Student: The target is an Actinomycetes nucleoside-diphosphate-sugar epimerase: MIRASKVHGIGTAQAREWVFVKRILDERKTVFLAREGRDINHTTAAANTAALIEQVARIPGRRILNSADPDAPSALEICRTVAQHFGSQWQEILLADDVDPELGAHPWTAVHPVVLETSASLALGYRPVGNYAETIGAELDWLIANPAERPDDDDPFFTGLFDYASENRHLV

The starting minibinder is: PSETEKKLIEALEKLVKAMAKMKPGEPSQEVTDLALDVIQLARRLAKETGKTRTMTNEKERPDGKTKVKFTITFSPDDLIVDIS

This is the structural model for those sequences.
């Protein structure tokens, strides 16, 4: 049995990184991150999960395995990875824990860090195709090249994540 | 069935056929590529329906005595794969 969560990659219908890509396309000069961007919710490239599936198919046996990227980036590290990919330089507003978390909300929220153990998969012979930064760039380029694949303005997954009016009030 | 579900069923059949032909210990890029297709179609279907789904496919190996069984359970955020 293979378990994977927070899967990313080209062709995804739920591109979480849109929270940052749209801000870049909208030419925002600042980015807000609740809880100082410390939340960790372990990401998984779909290609890493596919590599693990192939490894398991070669080696019969009953096992419980986790699929996750070899790194576990924080929301802040994800934000910086996306910004670096596009050469964007925005001012980071890292909100304290006592600030309303809706300002600076993002799709990787985890009150307690979520980090999956993958040592059993590695011991089986599984090797990831890359870490988060090495694998996310293709999805980011795909979102730019394919406007029809971008989340709709009314996509409920992104509700409240683009409240620029509230952000502008905070900066004044 | 939706177009996404039809594509997923087709991709899953191709994957399990390819898995059934694997030799023990021999890497298969075809299986890796098909597994990626199945993962992404499953995630898209989960987003379209908002529901957790389970799908299974199996094929007989060339020996005519053993089978490969692939079960995938998927939601917008989570994926569970069982291979036997």
């Amino acid at each position: 049995m293979i378990r994977a969560s927070k899967v990313h990659g080209i062709g995804t219908a739920q591109a979480r990184e849109w929270v940052f890509v749209k801000r870049i396309l909208d030419e925002r000069k600042t980015v807000f991150l609740a809880r100082e961007g410390r939340d960790i919710n372990h990401t998984t490239a779909a290609a890493n999960t596919a590599a693990l599936i192939e490894q398991v198919a070669r080696i019969p046996g009953r096992r419980i395995l986790n699929s996750a990227d070899p790194d576990a980036p924080s929301a802040l590290e994800i934000c910086r990875t996306v910004a670096q990919h596009f050469g964007s330089q925005w001012q980071e507003i890292l909100l304290a824990d006592d600030v309303d978390p809706e300002l600076g909300a993002h799709p990787w929220t985890a009150v307690h860090p979520v980090v999956l153990e993958t040592s059993a998969s590695l011991a089986l012979g599984y090797r990831p195709v890359g870490n988060y930064a090495e694998t996310i760039g293709a999805e980011l380029d795909w979102l730019i090249a394919n406007p029809a694949e971008r989340p709709d303005d009314d996509d409920p997954f992104f509700t409240g994540l683009f409240d620029y009016a509230s952000e502008n009030r905070h900066l004044v | 069935p939706s177009e996404t579900e039809k594509k997923l069923i087709e991709a899953l059949e191709k994957l399990v056929k390819a898995m059934a032909k694997m030799k023990p210990g021999e890497p298969s890029q075809e299986v890796t590529d098909l597994a990626l297709d199945v993962i992404q179609l499953a995630r898209r279907l989960a987003k379209e329906t908002g529901k957790t789904r389970t799908m299974t496919n199996e094929k007989e190996r060339p020996d005519g005595k053993t089978k490969v069984k692939f079960t995938i359970t998927f939601s917008p955020d989570d994926l569970i794969v069982d291979i036997s």

How does it sit?

Tutor: All structures and binding effects here are computed, not measured. The binder's second helix lies across target Ala46, Ala50, Ile53 and Glu54, and reaches the target loop around Ile10. Its third strand pairs with the target's N-terminal strand. Residues are the binder's unless marked as the target's.

Student: What does p.Val31Tyr + p.Leu79Ile do?

Tutor: Val31 rests against target Glu54, and Leu79 shares a backbone hydrogen bond with target Ala4. This mutant is predicted to bind far worse. Both contacts survive, but Pro27 leaves target Arg58 and Thr32 leaves target Glu54, suggesting that tyrosine displaces its neighbours.

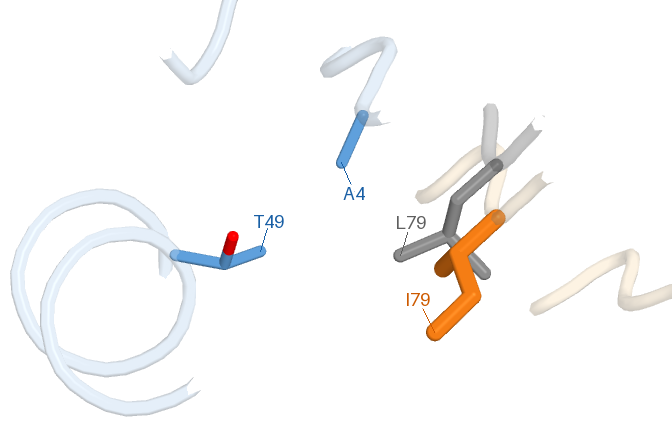
The change p.Leu79Ile, old side chain gray and new orange, with target Ala4 and Thr49 in blue. In every panel, a dashed line is a polar contact in that particular model; the discussion ignores those that don't recur across predictions.

Student: And p.Ile39Phe + p.Ile83Met?

Tutor: Ile39 touches target Thr49, Ala50 and Ile53; Ile83 touches target Ile53 and Val56. Computed binding goes down. Met83 adds target Ala57, but Ala35 loses target Ile53, so the extra bulk may lift the helix.

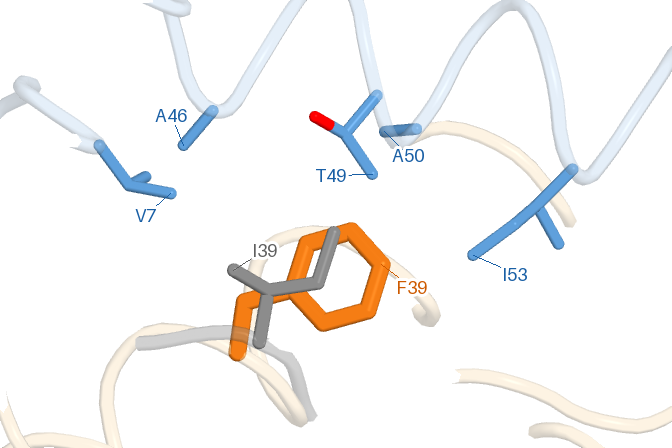
The change p.Ile39Phe beside target Thr49, Ala50 and Ile53.

Student: What about p.Thr32Gln + p.Leu36Phe?

Tutor: Thr32 meets target Ala50 and Glu54, and Leu36 meets target Ala46. Predicted binding is improved, making this the working design. Gln32 adds target Ala51 and Phe36 adds target Ala47. Larger side chains probably cover this alanine-rich surface better, though neither change is isolated.

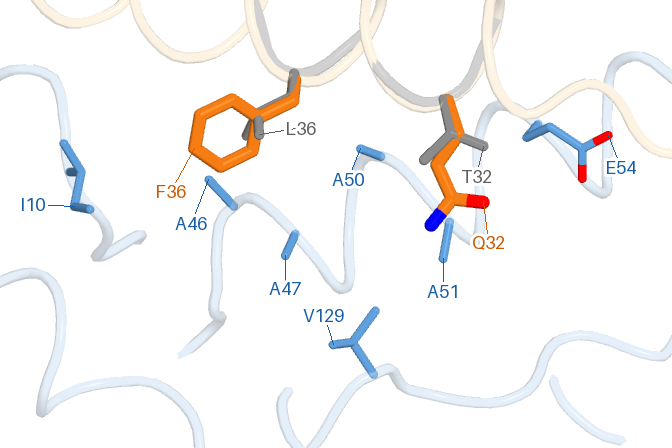
The changes p.Thr32Gln + p.Leu36Phe near target Ala46, Ala47, Ala50 and Ala51.

Student: How does p.Gln40Glu + p.Ile83Ala fare?

Tutor: Gln40 hydrogen-bonds to the backbone of target Gly9 and Ile10, while Ile83 covers target Ile53 and Val56. Predicted binding is reduced. Glu40, lacking the amide's donor group, loses those bonds, and Ala83 only grazes target Val56. Either loss could be responsible.

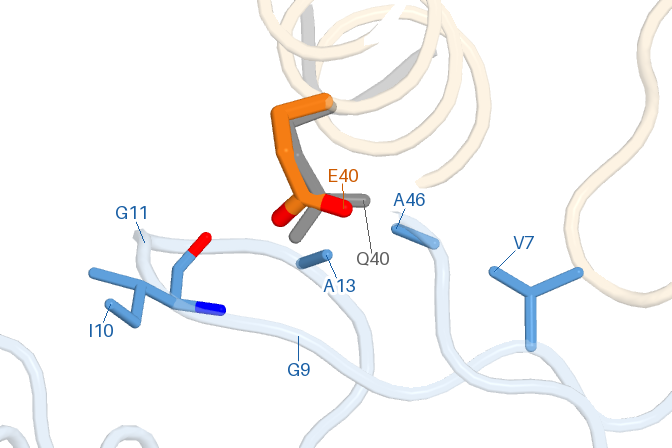
The change p.Gln40Glu by target Gly9, Ile10 and Ala46.

Student: And p.Ala35Ile + p.Phe70Tyr?

Tutor: Ala35 sits against target Ala50 and Ile53, and Phe70 brushes the latter. Computed binding goes down sharply. Ile35 adds target Glu54, but Ile39 loses target Ile53 and Tyr70 has no stable contact. Isoleucine may wedge the helices apart.

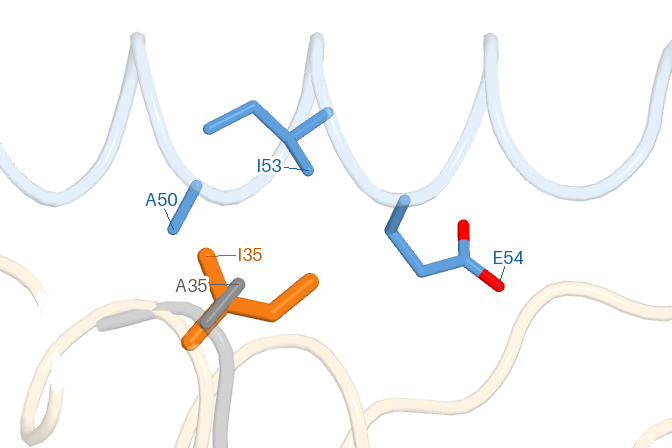
The change p.Ala35Ile facing target Ala50, Ile53 and Glu54.

Student: What of p.Phe70Tyr + p.Asp78Ser?

Tutor: Phe70 skims target Ile53, as Asp78 does target Ala4 and Ser5. Predicted binding is essentially unchanged, and the working design stays. Both contacts remain faint. Tyr70 seems tolerated, pointing to Ile35 as the previous mutant's problem.

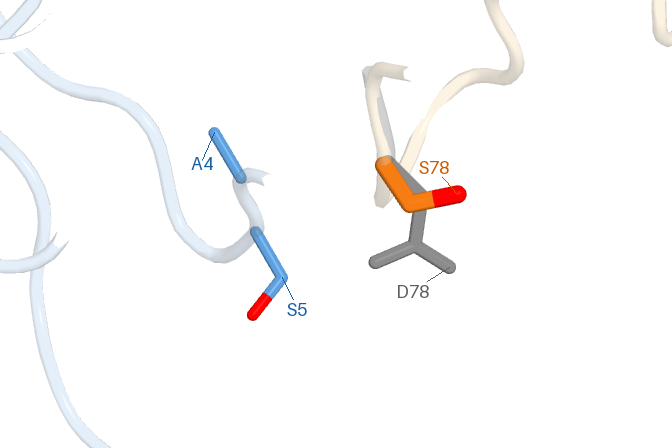
The change p.Asp78Ser beside target Ala4 and Ser5.

Student: And p.Glu26Leu + p.Leu79Ile?

Tutor: Glu26 lightly touches target Glu54 and Arg58; Leu79 pairs with and leans on target Ala4. This mutant is predicted to bind better and becomes the working design. Leu26 stays peripheral, Ile79 keeps only the backbone bond, and Arg43 gains a bond to target Ala13's backbone. The contacts explain little, though isoleucine's preference for strands may help.

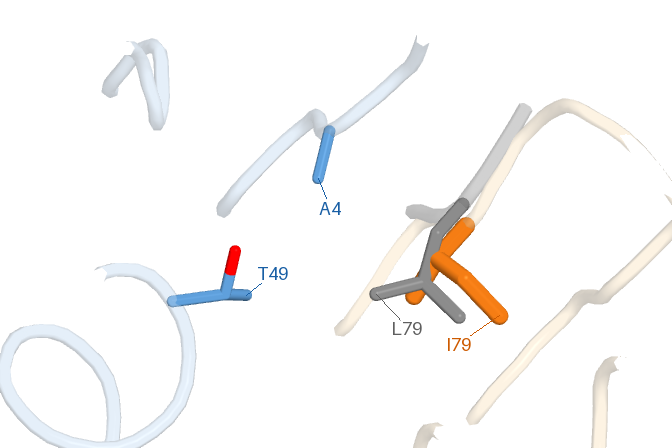
The change p.Leu79Ile near target Ala4 and Thr49.

Student: What happens with p.Met22Ala + p.Leu26Ile?

Tutor: Met22 lies on target Glu54, Ala57 and Arg58, with Leu26 at that patch's edge. Computed binding holds about level, and neither change is kept. Ala22 and Ile26 make only glancing contact, so methionine's packing appears dispensable.

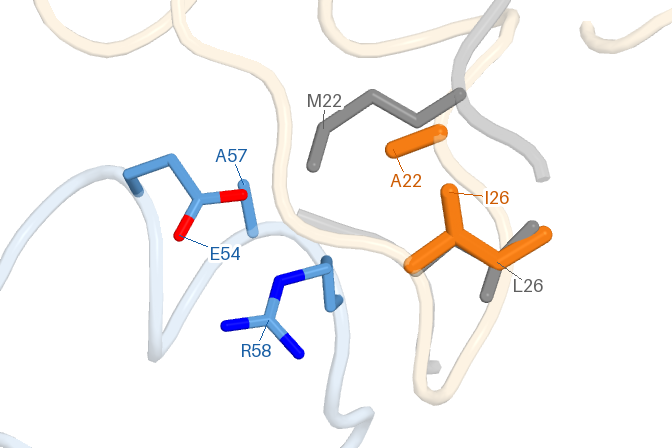
The changes p.Met22Ala + p.Leu26Ile by target Glu54, Ala57 and Arg58.

Student: And p.Ala35Val + p.Gln40Leu?

Tutor: Ala35 faces target Ala50 and Ile53, while Gln40 bonds to target Gly9 and Ile10. Predicted binding is greatly reduced. Leucine cannot make those bonds, and although Val35 keeps its partners, Ile39 again loses target Ile53. Crowding and lost hydrogen bonds may both contribute.

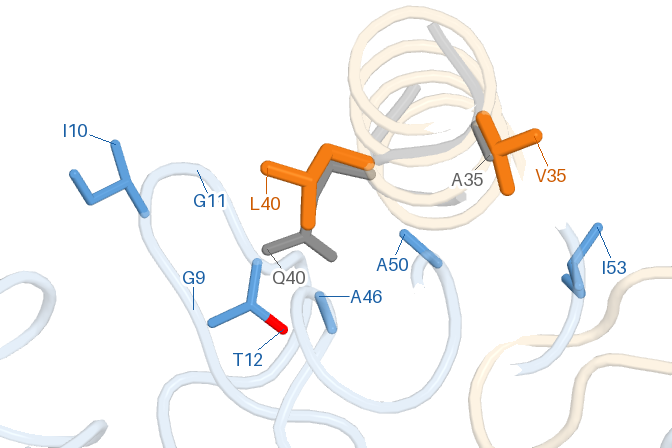
The changes p.Ala35Val + p.Gln40Leu with target Gly9, Ile10, Ala50 and Ile53.

Student: How about p.Arg43Trp + p.Asp82Gln?

Tutor: Arg43 touches target Val7 and hydrogen-bonds to target Thr12 and Ala13; Asp82 hardly reaches target Met1. The mutant is predicted to bind much worse. Gln82 settles on target Met1, but Trp43 merely rests on target Ala13. A rigid ring probably cannot replace arginine's flexible reach and multiple donors.

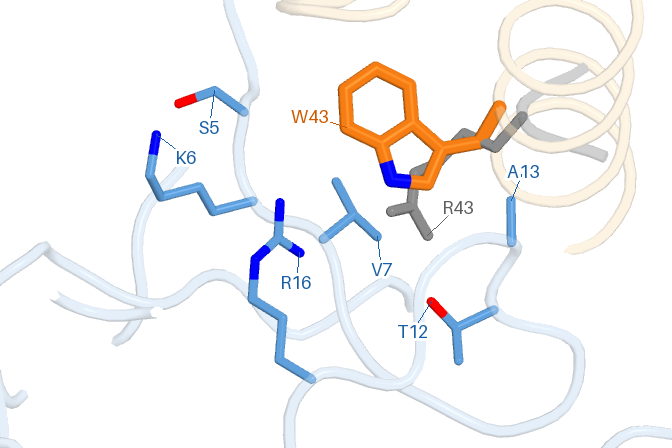
The change p.Arg43Trp near target Val7, Thr12 and Ala13.

Student: And p.Pro76Lys + p.Ile79Leu?

Tutor: Pro76 grazes target Gln14, and Ile79 pairs with target Ala4. Computed binding goes down. Lys76 stays marginal and Leu79 adds packing against target Ala4, yet Arg43 and Arg44 lose their bonds to the target's backbone. Losing proline's rigidity or isoleucine's branching might shift the fit.

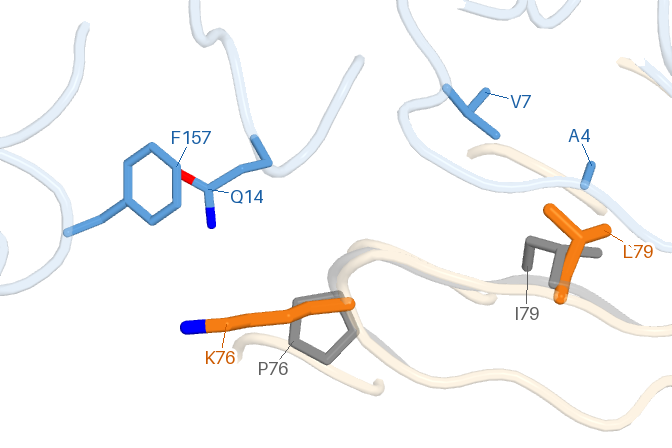
The changes p.Pro76Lys + p.Ile79Leu beside target Ala4 and Gln14.

Student: What about p.Phe36Leu + p.Ile79Leu?

Tutor: Phe36 spans target Ala46 and Ala47, and Ile79 bonds to target Ala4. With both reverted, predicted binding is reduced. Leu36 gives up target Ala47, and the same arginine bonds disappear. This suggests that Phe36, Ile79 or both contribute.

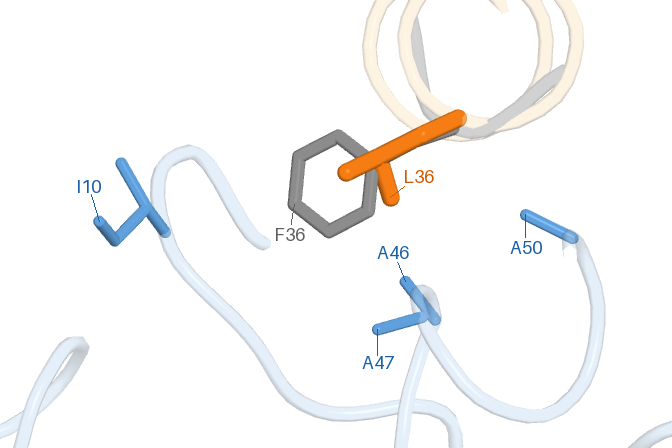
The change p.Phe36Leu over target Ala46 and Ala47.

Student: And p.Gln40Met + p.Val81Met?

Tutor: Gln40 bonds to target Gly9 and Ile10; Val81 pairs with target Ile2 and touches target Ile53. This mutant is predicted to bind worse. Met81 adds packing against target Ile2, while Met40 lies on the target loop without hydrogen bonds. Nonpolar contact seems a poor substitute for the amide.

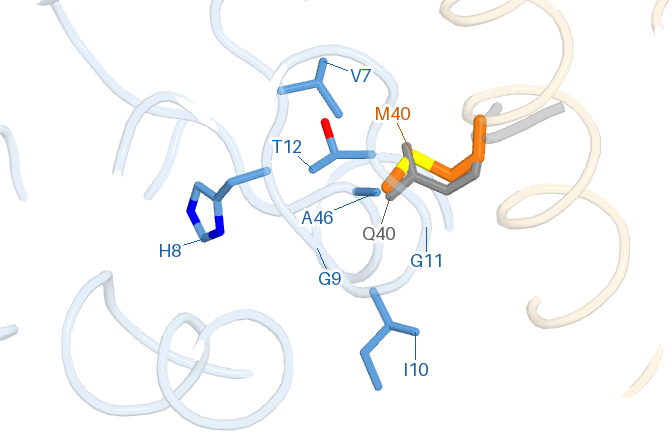
The change p.Gln40Met by target Gly9, Ile10 and Thr12.

Student: What does p.Ile39Phe + p.Val81Tyr do?

Tutor: Both old residues touch target Ile53, with Ile39 also on target Thr49 and Ala50. Computed binding goes down steeply. Phe39 leaves target Ala50 and Ile53 for target Ala4, Val7 and Ala46, while Tyr81 reaches target Thr49. Two rings probably overfill the space between the target's helix and strand.

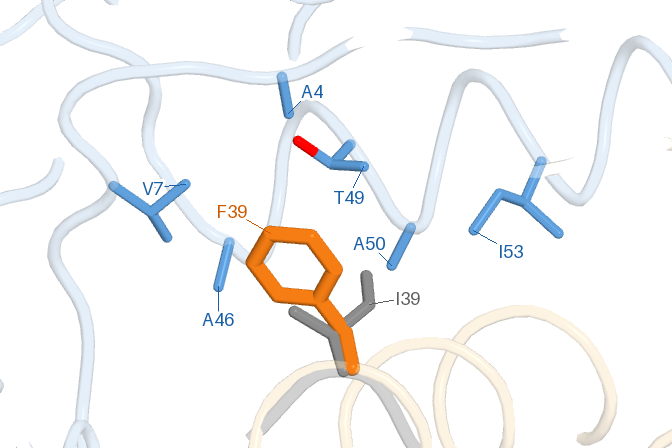
The change p.Ile39Phe among target Ala4, Val7, Thr49 and Ile53.

Student: And p.Asp77Lys + p.Asp78Thr?

Tutor: Asp77 forms a salt bridge with target Arg16, and Asp78 skims target Ala4 and Ser5. Predicted binding is reduced. Both new residues touch only faintly, and the charge reversal removes the bridge, the likeliest cause.

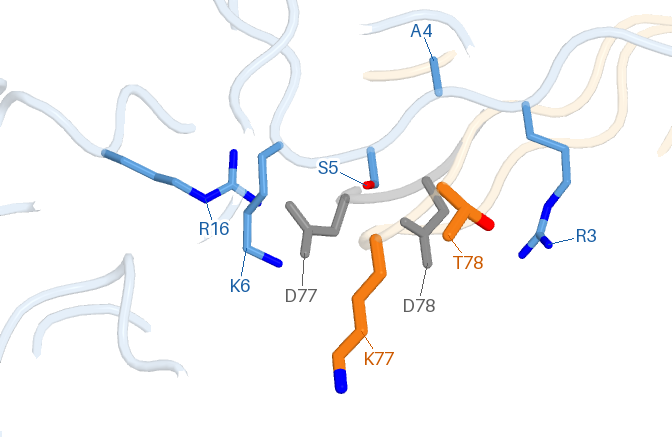
The changes p.Asp77Lys + p.Asp78Thr near target Ser5, Lys6 and Arg16.

Student: How does p.Arg43Ala + p.Arg44Ile fare?

Tutor: Arg43 bonds to target Thr12 and Ala13; Arg44 bonds to target Gly11 and forms a salt bridge with target Glu149. The mutant is predicted to bind far worse. Ala43 simply touches target Thr12, Ile44 touches target Gly11, and Gln40 loses its bond to target Gly9. Dismantling this polar network probably explains the drop.

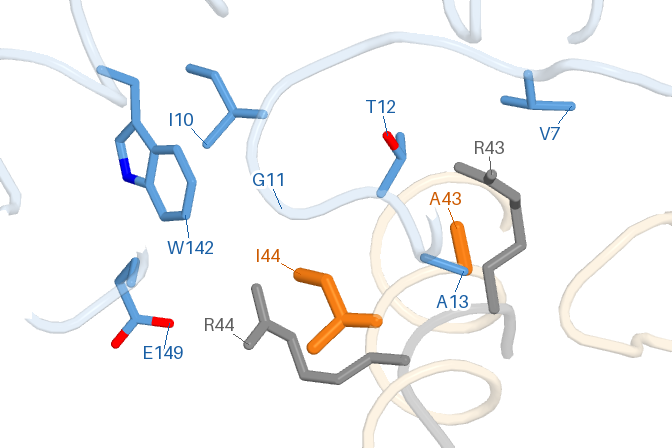
The changes p.Arg43Ala + p.Arg44Ile with target Gly11, Thr12 and Glu149.

Student: And p.Ile39Leu + p.Asp78Glu?

Tutor: Ile39 sits on target Thr49, Ala50 and Ile53, while Asp78 scarcely meets the target strand. Computed binding goes down, although Leu39 keeps those partners and Glu78 gains a salt bridge with target Arg3. Arg43 loses its bond to target Ala13, but the contacts offer no clear explanation.

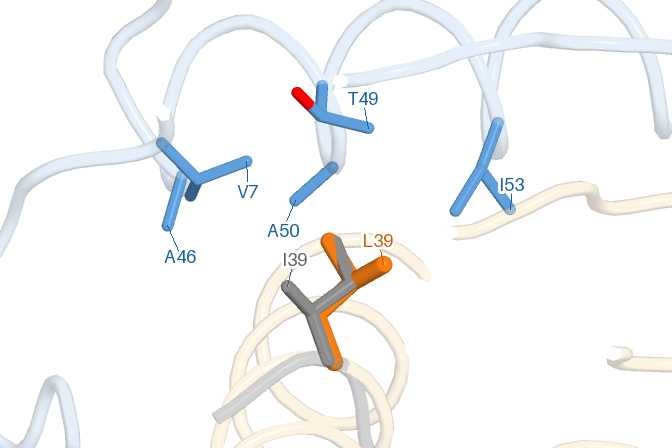
The change p.Ile39Leu facing target Thr49, Ala50 and Ile53.

Student: What about p.Pro27Ser + p.Gln32Thr?

Tutor: Pro27 touches target Arg58, and Gln32 covers target Ala50, Ala51 and Glu54. Predicted binding is about the same, so the working design stands. Ser27 keeps its contact, while Thr32 loses target Ala51 at little apparent cost, hinting that Phe36 matters more than Gln32 in their shared gain.

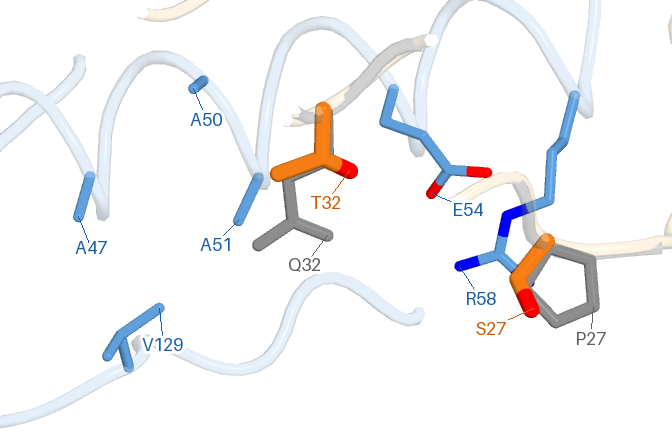
The changes p.Pro27Ser + p.Gln32Thr beside target Ala51, Glu54 and Arg58.

Student: Which design comes out best?

Tutor: The one carrying p.Glu26Leu + p.Thr32Gln + p.Leu36Phe + p.Leu79Ile, which has a confidently modelled interface and is predicted to bind better than the start: PSETEKKLIEALEKLVKAMAKMKPGLPSQEVQDLAFDVIQLARRLAKETGKTRTMTNEKERPDGKTKVKFTITFSPDDIIVDIS

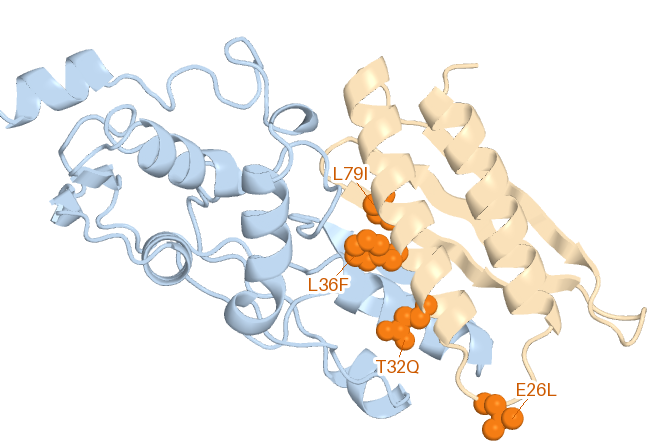
The final complex, target pale blue and binder pale orange, with side chains that differ from the start as orange spheres.

Student: So what does this target want from a binder?

Tutor: The predictions favor a close nonpolar fit around target Ala50 and Ile53: tiny Ala35 with branched Ile39, Val81 and Ile83. They favor aromatic Phe36 over target Ala46 and Ala47, and Ile79 in the pairing strand. The target loop from Gly9 to Ala13 appears to need hydrogen-bond donors, supplied by Gln40, Arg43 and Arg44. Around it, Arg44, Lys47 and Asp77 complement the charges of target Glu149, Asp155 and Arg16.

Positions 22, 27, 32 and 70 look more forgiving. Since the changes come in pairs, individual roles remain inferences, but the predictions argue against enlarging 31, 35, 39 or 81, stripping donors from 40, 43 or 44, and reversing the charge at 77.